Fitting a minibinder to an archaeal thioredoxin

This site on an archaeal thioredoxin poses a mixed chemical problem. A tryptophan, prolines and other nonpolar residues lie close to charged side chains and exposed backbone, so a binder has to cover greasy surface without leaving polar groups short of partners.

The target sequence is: MSSPEATSAPIHVESSDHLDELITDHEVVLVDYHAEWCGPCKMLEPTVEEIAEETDAVVAKVDIDELQELARSQQIRSVPTLQFYAHGEQLKEVIGVQSKEDLVDIIDAAA

The starting minibinder, 77 residues long, is: QDWYVFREPGFYIIYLRLEKGVAELIYIKDENGPSLILIYDGETYEGEEAIEKLRELLEEENKERAFEEIMEFLAAQ

Predicted complex (target, then binder):
Amino acid sequence: MSSPEATSAPIHVESSDHLDELITDHEVVLVDYHAEWCGPCKMLEPTVEEIAEETDAVVAKVDIDELQELARSQQIRSVPTLQFYAHGEQLKEVIGVQSKEDLVDIIDAAA
Amino acid sequence: QDWYVFREPGFYIIYLRLEKGVAELIYIKDENGPSLILIYDGETYEGEEAIEKLRELLEEENKERAFEEIMEFLAAQ
Repeated sequence: MSSPEATSAPIHVESSDHLDELITDHEVVLVDYHAEWCGPCKMLEPTVEEIAEETDAVVAKVDIDELQELARSQQIRSVPTLQFYAHGEQLKEVIGVQSKEDLVDIIDAAA
Repeated sequence: QDWYVFREPGFYIIYLRLEKGVAELIYIKDENGPSLILIYDGETYEGEEAIEKLRELLEEENKERAFEEIMEFLAAQ
């Protein structure tokens, strides 16, 4: 049974509550903390779009300027920062631009 | 949070989130030694001038602690 917000494209996170719902409602969630001024974040965009399209993971994008308190509470100090959740719990955090293959390997191990 | 980093071995971009805009402090450490470049408002500052401008920008917004944090971060690299 697909989740309420399952999609083939990254989801723009609108609030801390929205992110909590995504993490709770889906088996695997990739959270991408990014910013409009971050060049490397733009380099990563096609990769996370492909992941949303090609895997069962939900990709949740958090704009750290829009959701500053969320970014602060998660102690986000690097952009991009990627956090992997499985079954509601954070399994891994990786920093910086990553290859699609590396990200998919993490997602597959989390499932 | 006043600053964020993109990092790779020997290459860092520190993004300063200022009320007036975003500044980029680029740190490159290669076989020729460290290079430091600050880019802000279309202007480029190198070396000691980059450090002086970084301090000025942060002090104007009362963010002297962020300056100290950035300098400590760079010293550790």

Every gain, loss and tie described here is a computational estimate, and the structures are likewise computed rather than measured. Each candidate makes one or more swaps in the binder and is compared with the baseline, the best design so far.

Problem: What does W3F/R7K, in the binder's first strand, do?

Solution: It comes out far behind in the prediction. In the baseline, W3 grazes target R77, and R7 grazes target S78 and I95. The swaps preserve aromatic character and positive charge, yet the candidate cannot be placed reliably on the target. Such light contacts do not explain the drop, and neither swap can be singled out.

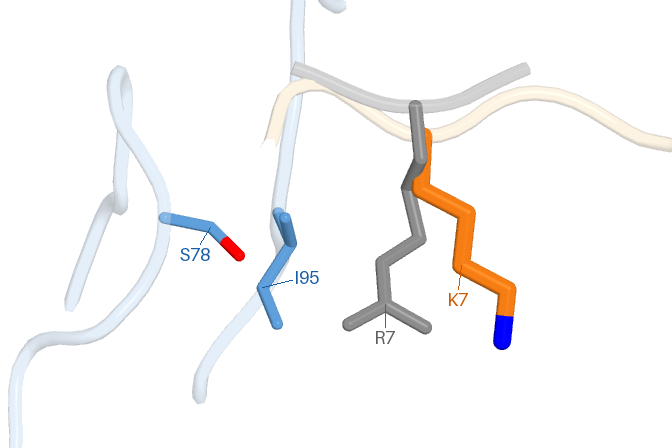
R7K is shown near target S78 and I95, with the old side chain gray, the new one orange and target residues blue. Each close-up shows one of several predicted models, with close polar atoms joined by dashes; some don't hold up in repeat predictions, and the text doesn't count them.

Problem: How does Y15E, in the second strand, fare?

Solution: This candidate underperforms badly in silico. Y15 lies against target W37, C38 and V79, whereas the glutamate version has no dependable bound structure. A likely reason is that a small, charged side chain makes a poor cover for this nonpolar patch.

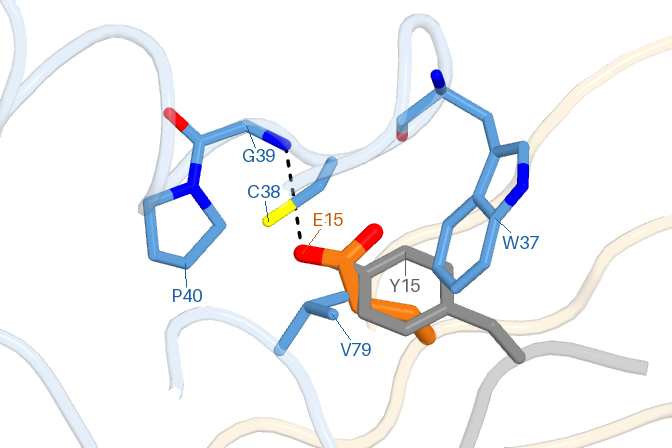
Y15E is shown with target W37, C38, G39, P40 and V79.

Problem: What happens with F6Y/R7Q in the first strand?

Solution: The pair is predicted to strengthen binding greatly and becomes the baseline. Where F6 rests on target P40, Y6 also reaches P80 and G96. Q7 turns the glancing contacts of R7 into a hydrogen bond to target S78 and packing against I95. Aromatic rings sit well on prolines, and an amide suits a serine hydroxyl, so either swap or both could be responsible.

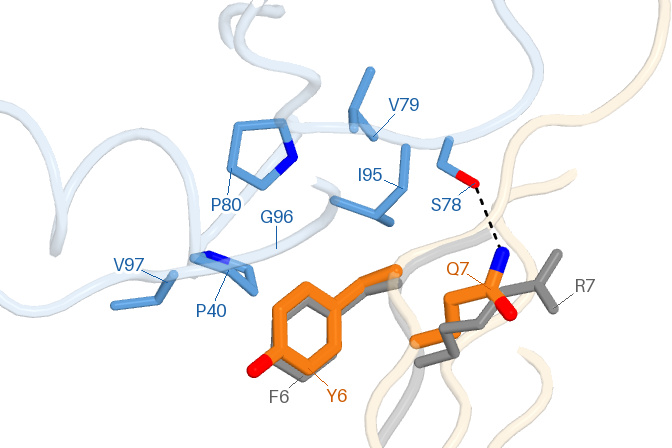
F6Y/R7Q is shown with target residues including P40, S78, P80, I95 and G96.

Problem: What about W3Y/V5N, along the same strand?

Solution: The prediction puts it far behind. W3 leans on target R77 and makes a backbone hydrogen bond with it, while V5 pairs backbone to backbone with target R77 and V79 and nestles against R77 and S78. No convincing complex emerges after the swaps. Asparagine may support the strand less well than valine, though the smaller ring at position 3 could also matter.

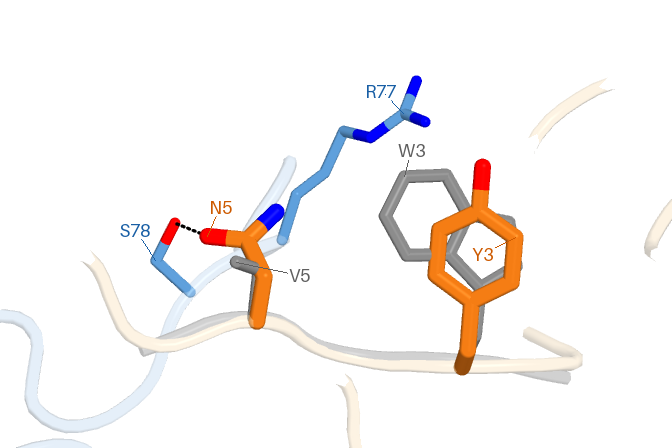
W3Y/V5N is shown beside target R77 and S78.

Problem: How does Y6R/R17E, spanning the first and second strands, compare?

Solution: It underperforms by a wide margin in silico, with no trustworthy placement on the target. Y6R removes the ring covering target P40, P80 and G96. R17E reverses the charge of a residue that touches target W37 and forms a salt bridge with D65. Lost packing and charge repulsion are both plausible causes.

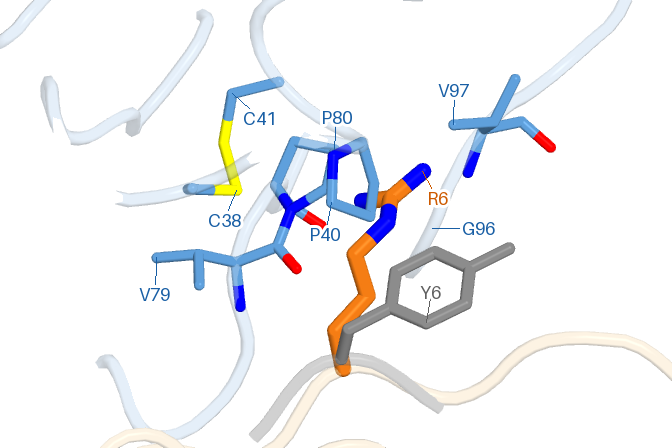
Y6R, laid onto the earlier design's pose, is shown with target residues including P40, P80 and G96.

Problem: What does V5A do in the first strand?

Solution: It is predicted to weaken binding sharply. A5 keeps the backbone hydrogen bonds to target R77 and V79 but gives up valine's packing against R77 and S78. Binder Y4 also loses target V79, and binder Y15 loses C38 and V79, suggesting that valine helps seat its neighbors.

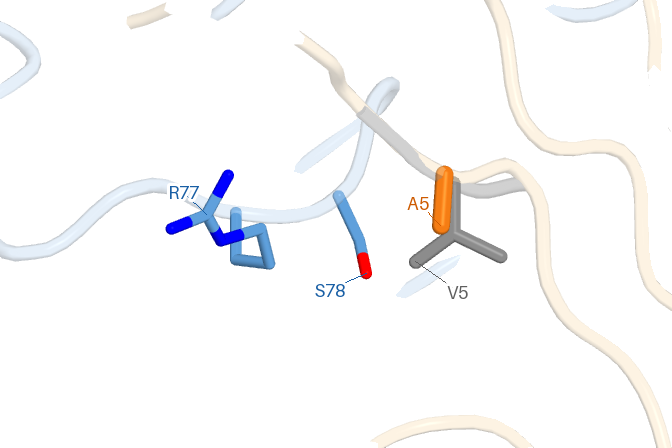
V5A is shown next to target R77 and S78.

Problem: How does the loop swap E19P turn out?

Solution: It comes out ahead in the prediction and joins the baseline. Neither residue keeps contact with the target, and binder R17 stops resting against target W37, so the contacts do not explain the gain. Proline may stiffen the loop in a useful shape.

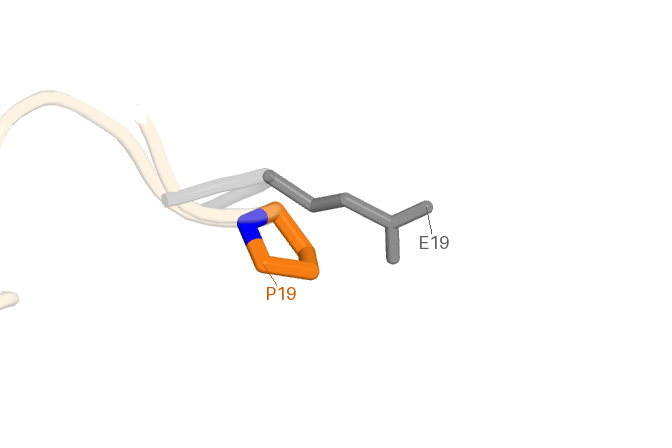
E19P is shown with no target residue close enough to draw.

Problem: What follows from F11L in the second strand?

Solution: The prediction is about level, and F11 stays. Neither side chain engages the target consistently, and leucine appears to be an adequate nonpolar substitute.

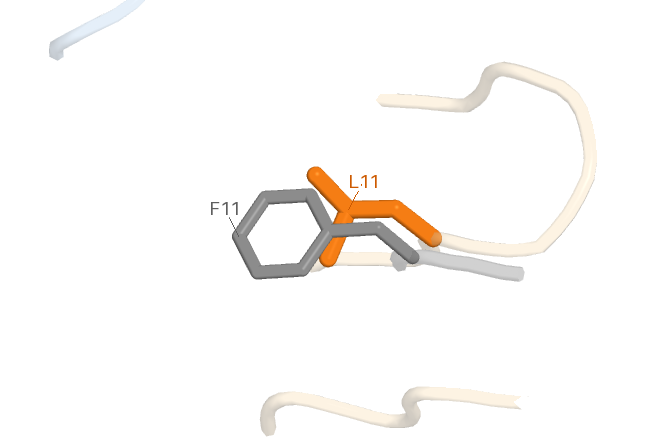
F11L is shown with no target residue in drawing range.

Problem: What is the effect of V22A in the third strand?

Solution: The candidate underperforms in silico. V22 touches target W37, and alanine does not hold that contact. It is probably too short to help cover the tryptophan's broad ring.

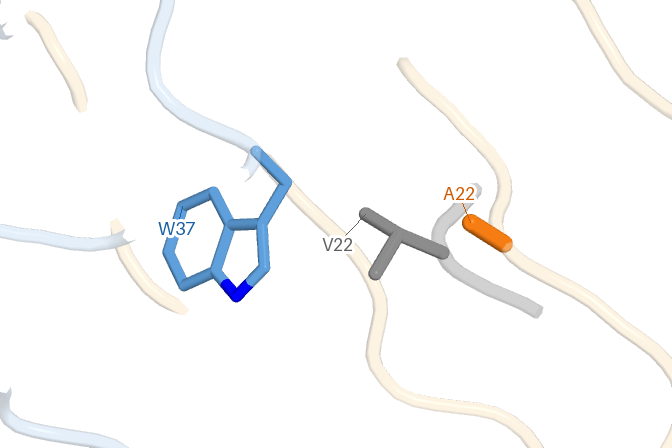
V22A is shown beside target W37.

Problem: Where does Y15R, in the second strand, land?

Solution: It lands far behind in the prediction. R15 still meets target W37 but loses C38 and V79, and the binder shifts. Binder Y6 gains target W37 and V79 while leaving P80, and binder E8 reaches target P40. Meanwhile, Q7 loses its hydrogen bond to target S78, and V22 comes off target W37. The new contacts apparently cannot make up for the fit that tyrosine provides.

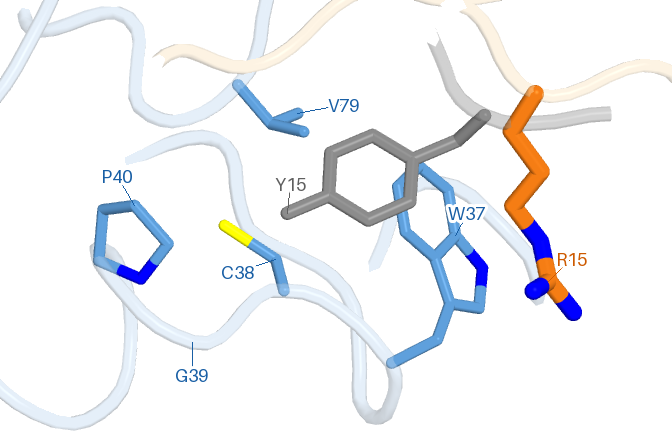
Y15R is shown with target W37, C38, G39, P40 and V79.

Problem: What does E69F do in the second helix?

Solution: Predicted binding weakens greatly. E69 brushes target R77, while F69 has no lasting target contact, and binder V5 loses its packing against R77. A negative charge near that arginine may matter more than the light contact suggests.

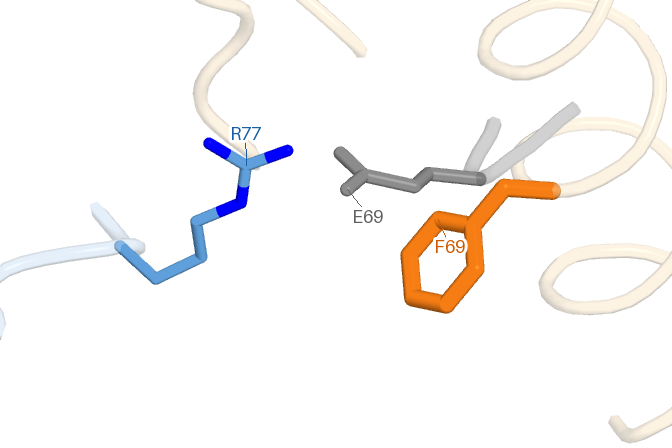
E69F is shown near target R77.

Problem: How does L58A, in the first helix, compare?

Solution: It outperforms the baseline in silico and is carried forward. Neither leucine nor alanine maintains contact with the target here, so the interface offers no explanation.

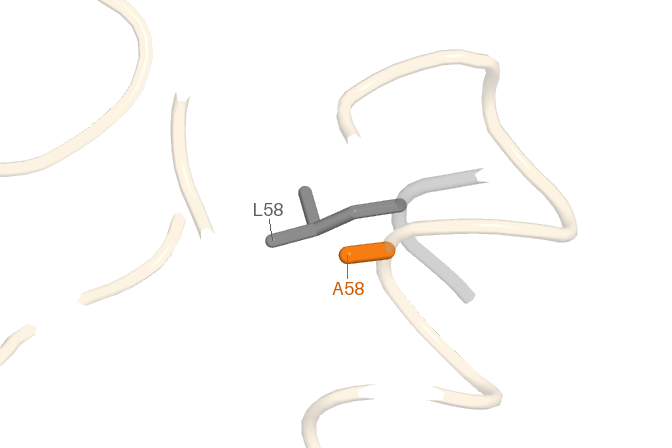
L58A is shown with no target residue near enough to include.

Problem: What happens with I13M in the second strand?

Solution: It comes out far behind in the prediction. Methionine touches target P40 just as isoleucine does, but binder Q7 loses target I95 and binder Y15 loses target C38. The branched, less flexible isoleucine may hold the surrounding interface in better alignment.

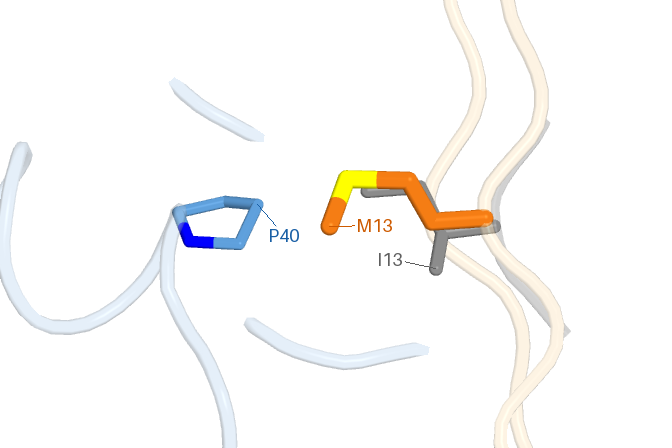
I13M is shown beside target P40.

Problem: How does Y4F, in the first strand, fare?

Solution: Predicted binding is essentially unchanged, and Y4 stays. Either ring lies against target W37, I64, I76, R77 and V79, which suggests that the ring does the work and the hydroxyl adds little.

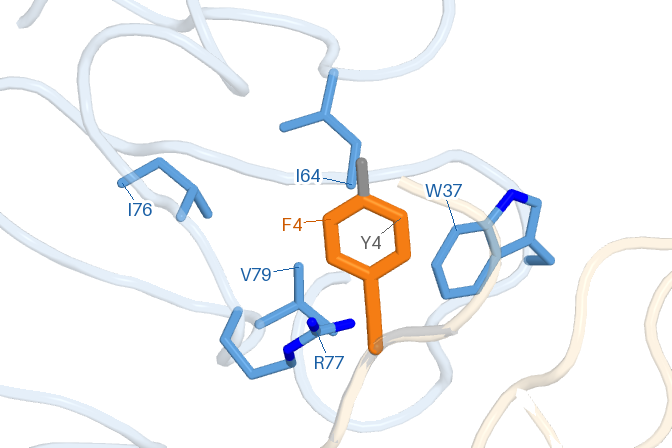
Y4F is shown among target W37, I64, I76, R77 and V79.

Problem: What does V5A do now that the baseline includes E19P/L58A?

Solution: It underperforms in silico again, though less severely. The backbone pairing with target R77 and V79 survives, while packing against R77 and S78 goes. This time binder Q1 also loses a hydrogen bond to target R77. Valine's side chain seems to contribute in both backgrounds.

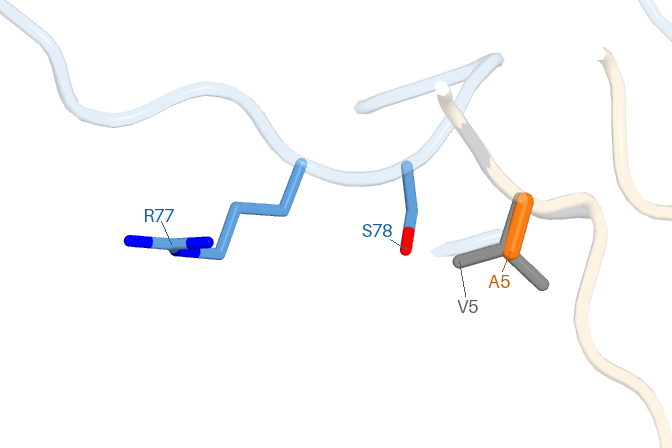
V5A is shown with target R77 and S78.

Problem: What comes of W3D in the first strand?

Solution: The swap is predicted to weaken binding substantially. W3 offers target R77 packing and a backbone hydrogen bond, but with aspartate no reliable bound arrangement appears. Although an acid might seem a natural partner, this arginine appears to prefer a broad ring to lie against.

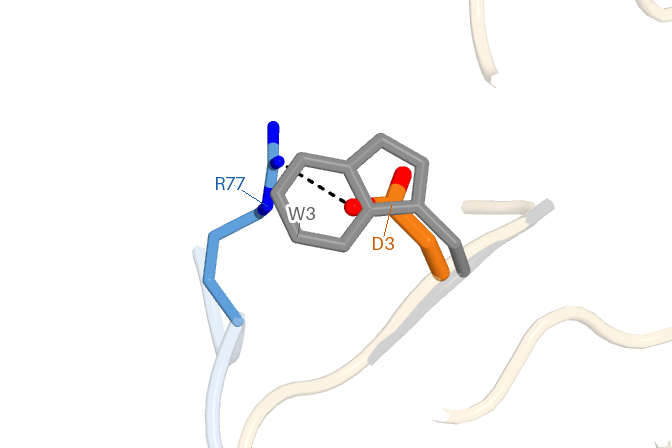
W3D is shown beside target R77.

Problem: What about T44V in the fifth strand?

Solution: It roughly ties in silico, so T44 stays. Threonine and valine are similar in shape, and neither has a persistent target contact here.

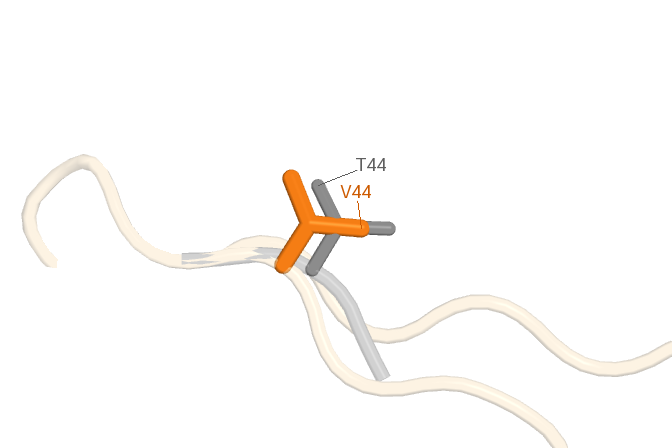
T44V is shown with no target residue close enough to appear.

Problem: How does Y15I, in the second strand, turn out?

Solution: It falls far behind in the prediction. Tyrosine's contacts with target W37, C38 and V79 give way to an uncertain placement. Taken with the glutamate and arginine results, this suggests that being nonpolar is not enough, and that the ring's reach and flat shape matter.

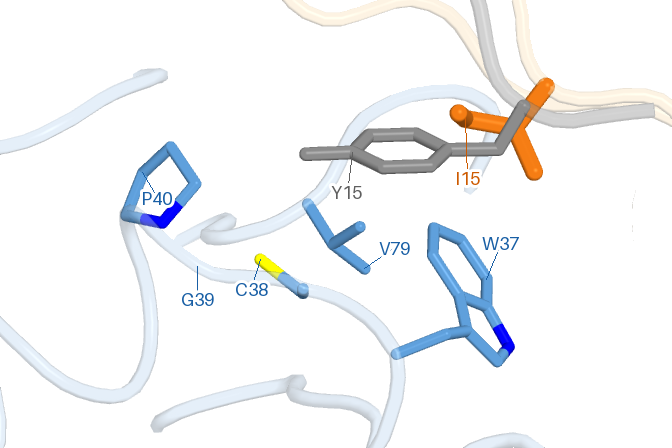
Y15I is shown with target W37, C38, G39, P40 and V79.

The best design overall carries F6Y/R7Q/E19P/L58A. It comes out far ahead of the start in the prediction, and its interface is modelled with confidence.

Its sequence is: QDWYVYQEPGFYIIYLRLPKGVAELIYIKDENGPSLILIYDGETYEGEEAIEKLRELAEEENKERAFEEIMEFLAAQ

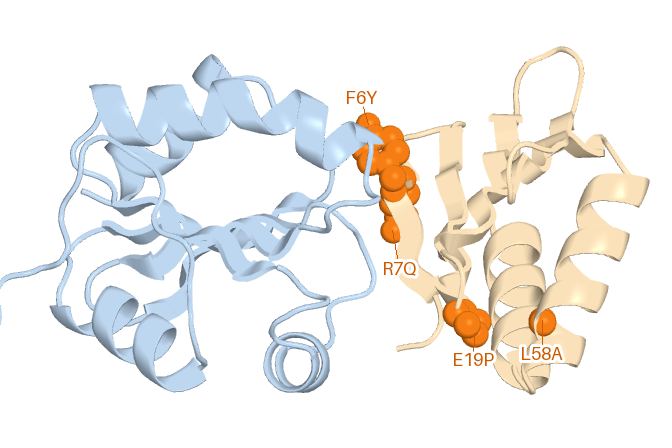
The whole final complex is shown with the target pale blue, the binder pale orange and the side chains that differ from the start as orange spheres.

For this target, the predictions favor a binder strand that pairs with the backbone of target R77 and V79, with valine at position 5 adding side-chain packing. Around target W37, they favor an aromatic ring at binder position 4, tyrosine at 15 and valine at 22. Binder I13 and Y6 cover target P40, and Q7 hydrogen-bonds to target S78, although Y6 and Q7 earn their credit only as a pair.

Polar contacts complete the modelled interface. Target R77 lies against binder W3, hydrogen-bonds with Q1 and forms a salt bridge with E69, while target D65 pairs with binder R17. Outside the interface, the predictions favor binder P19 and A58 for reasons the contacts leave open. They argue against trimming the binder's V5 or V22 to alanine, trading its W3 or Y15 ring for a charge, and replacing E69 with phenylalanine. Even nonpolar replacements such as I13M and Y15I fare poorly, so the computed preference seems to be for side chains that match this surface in shape as well as chemistry.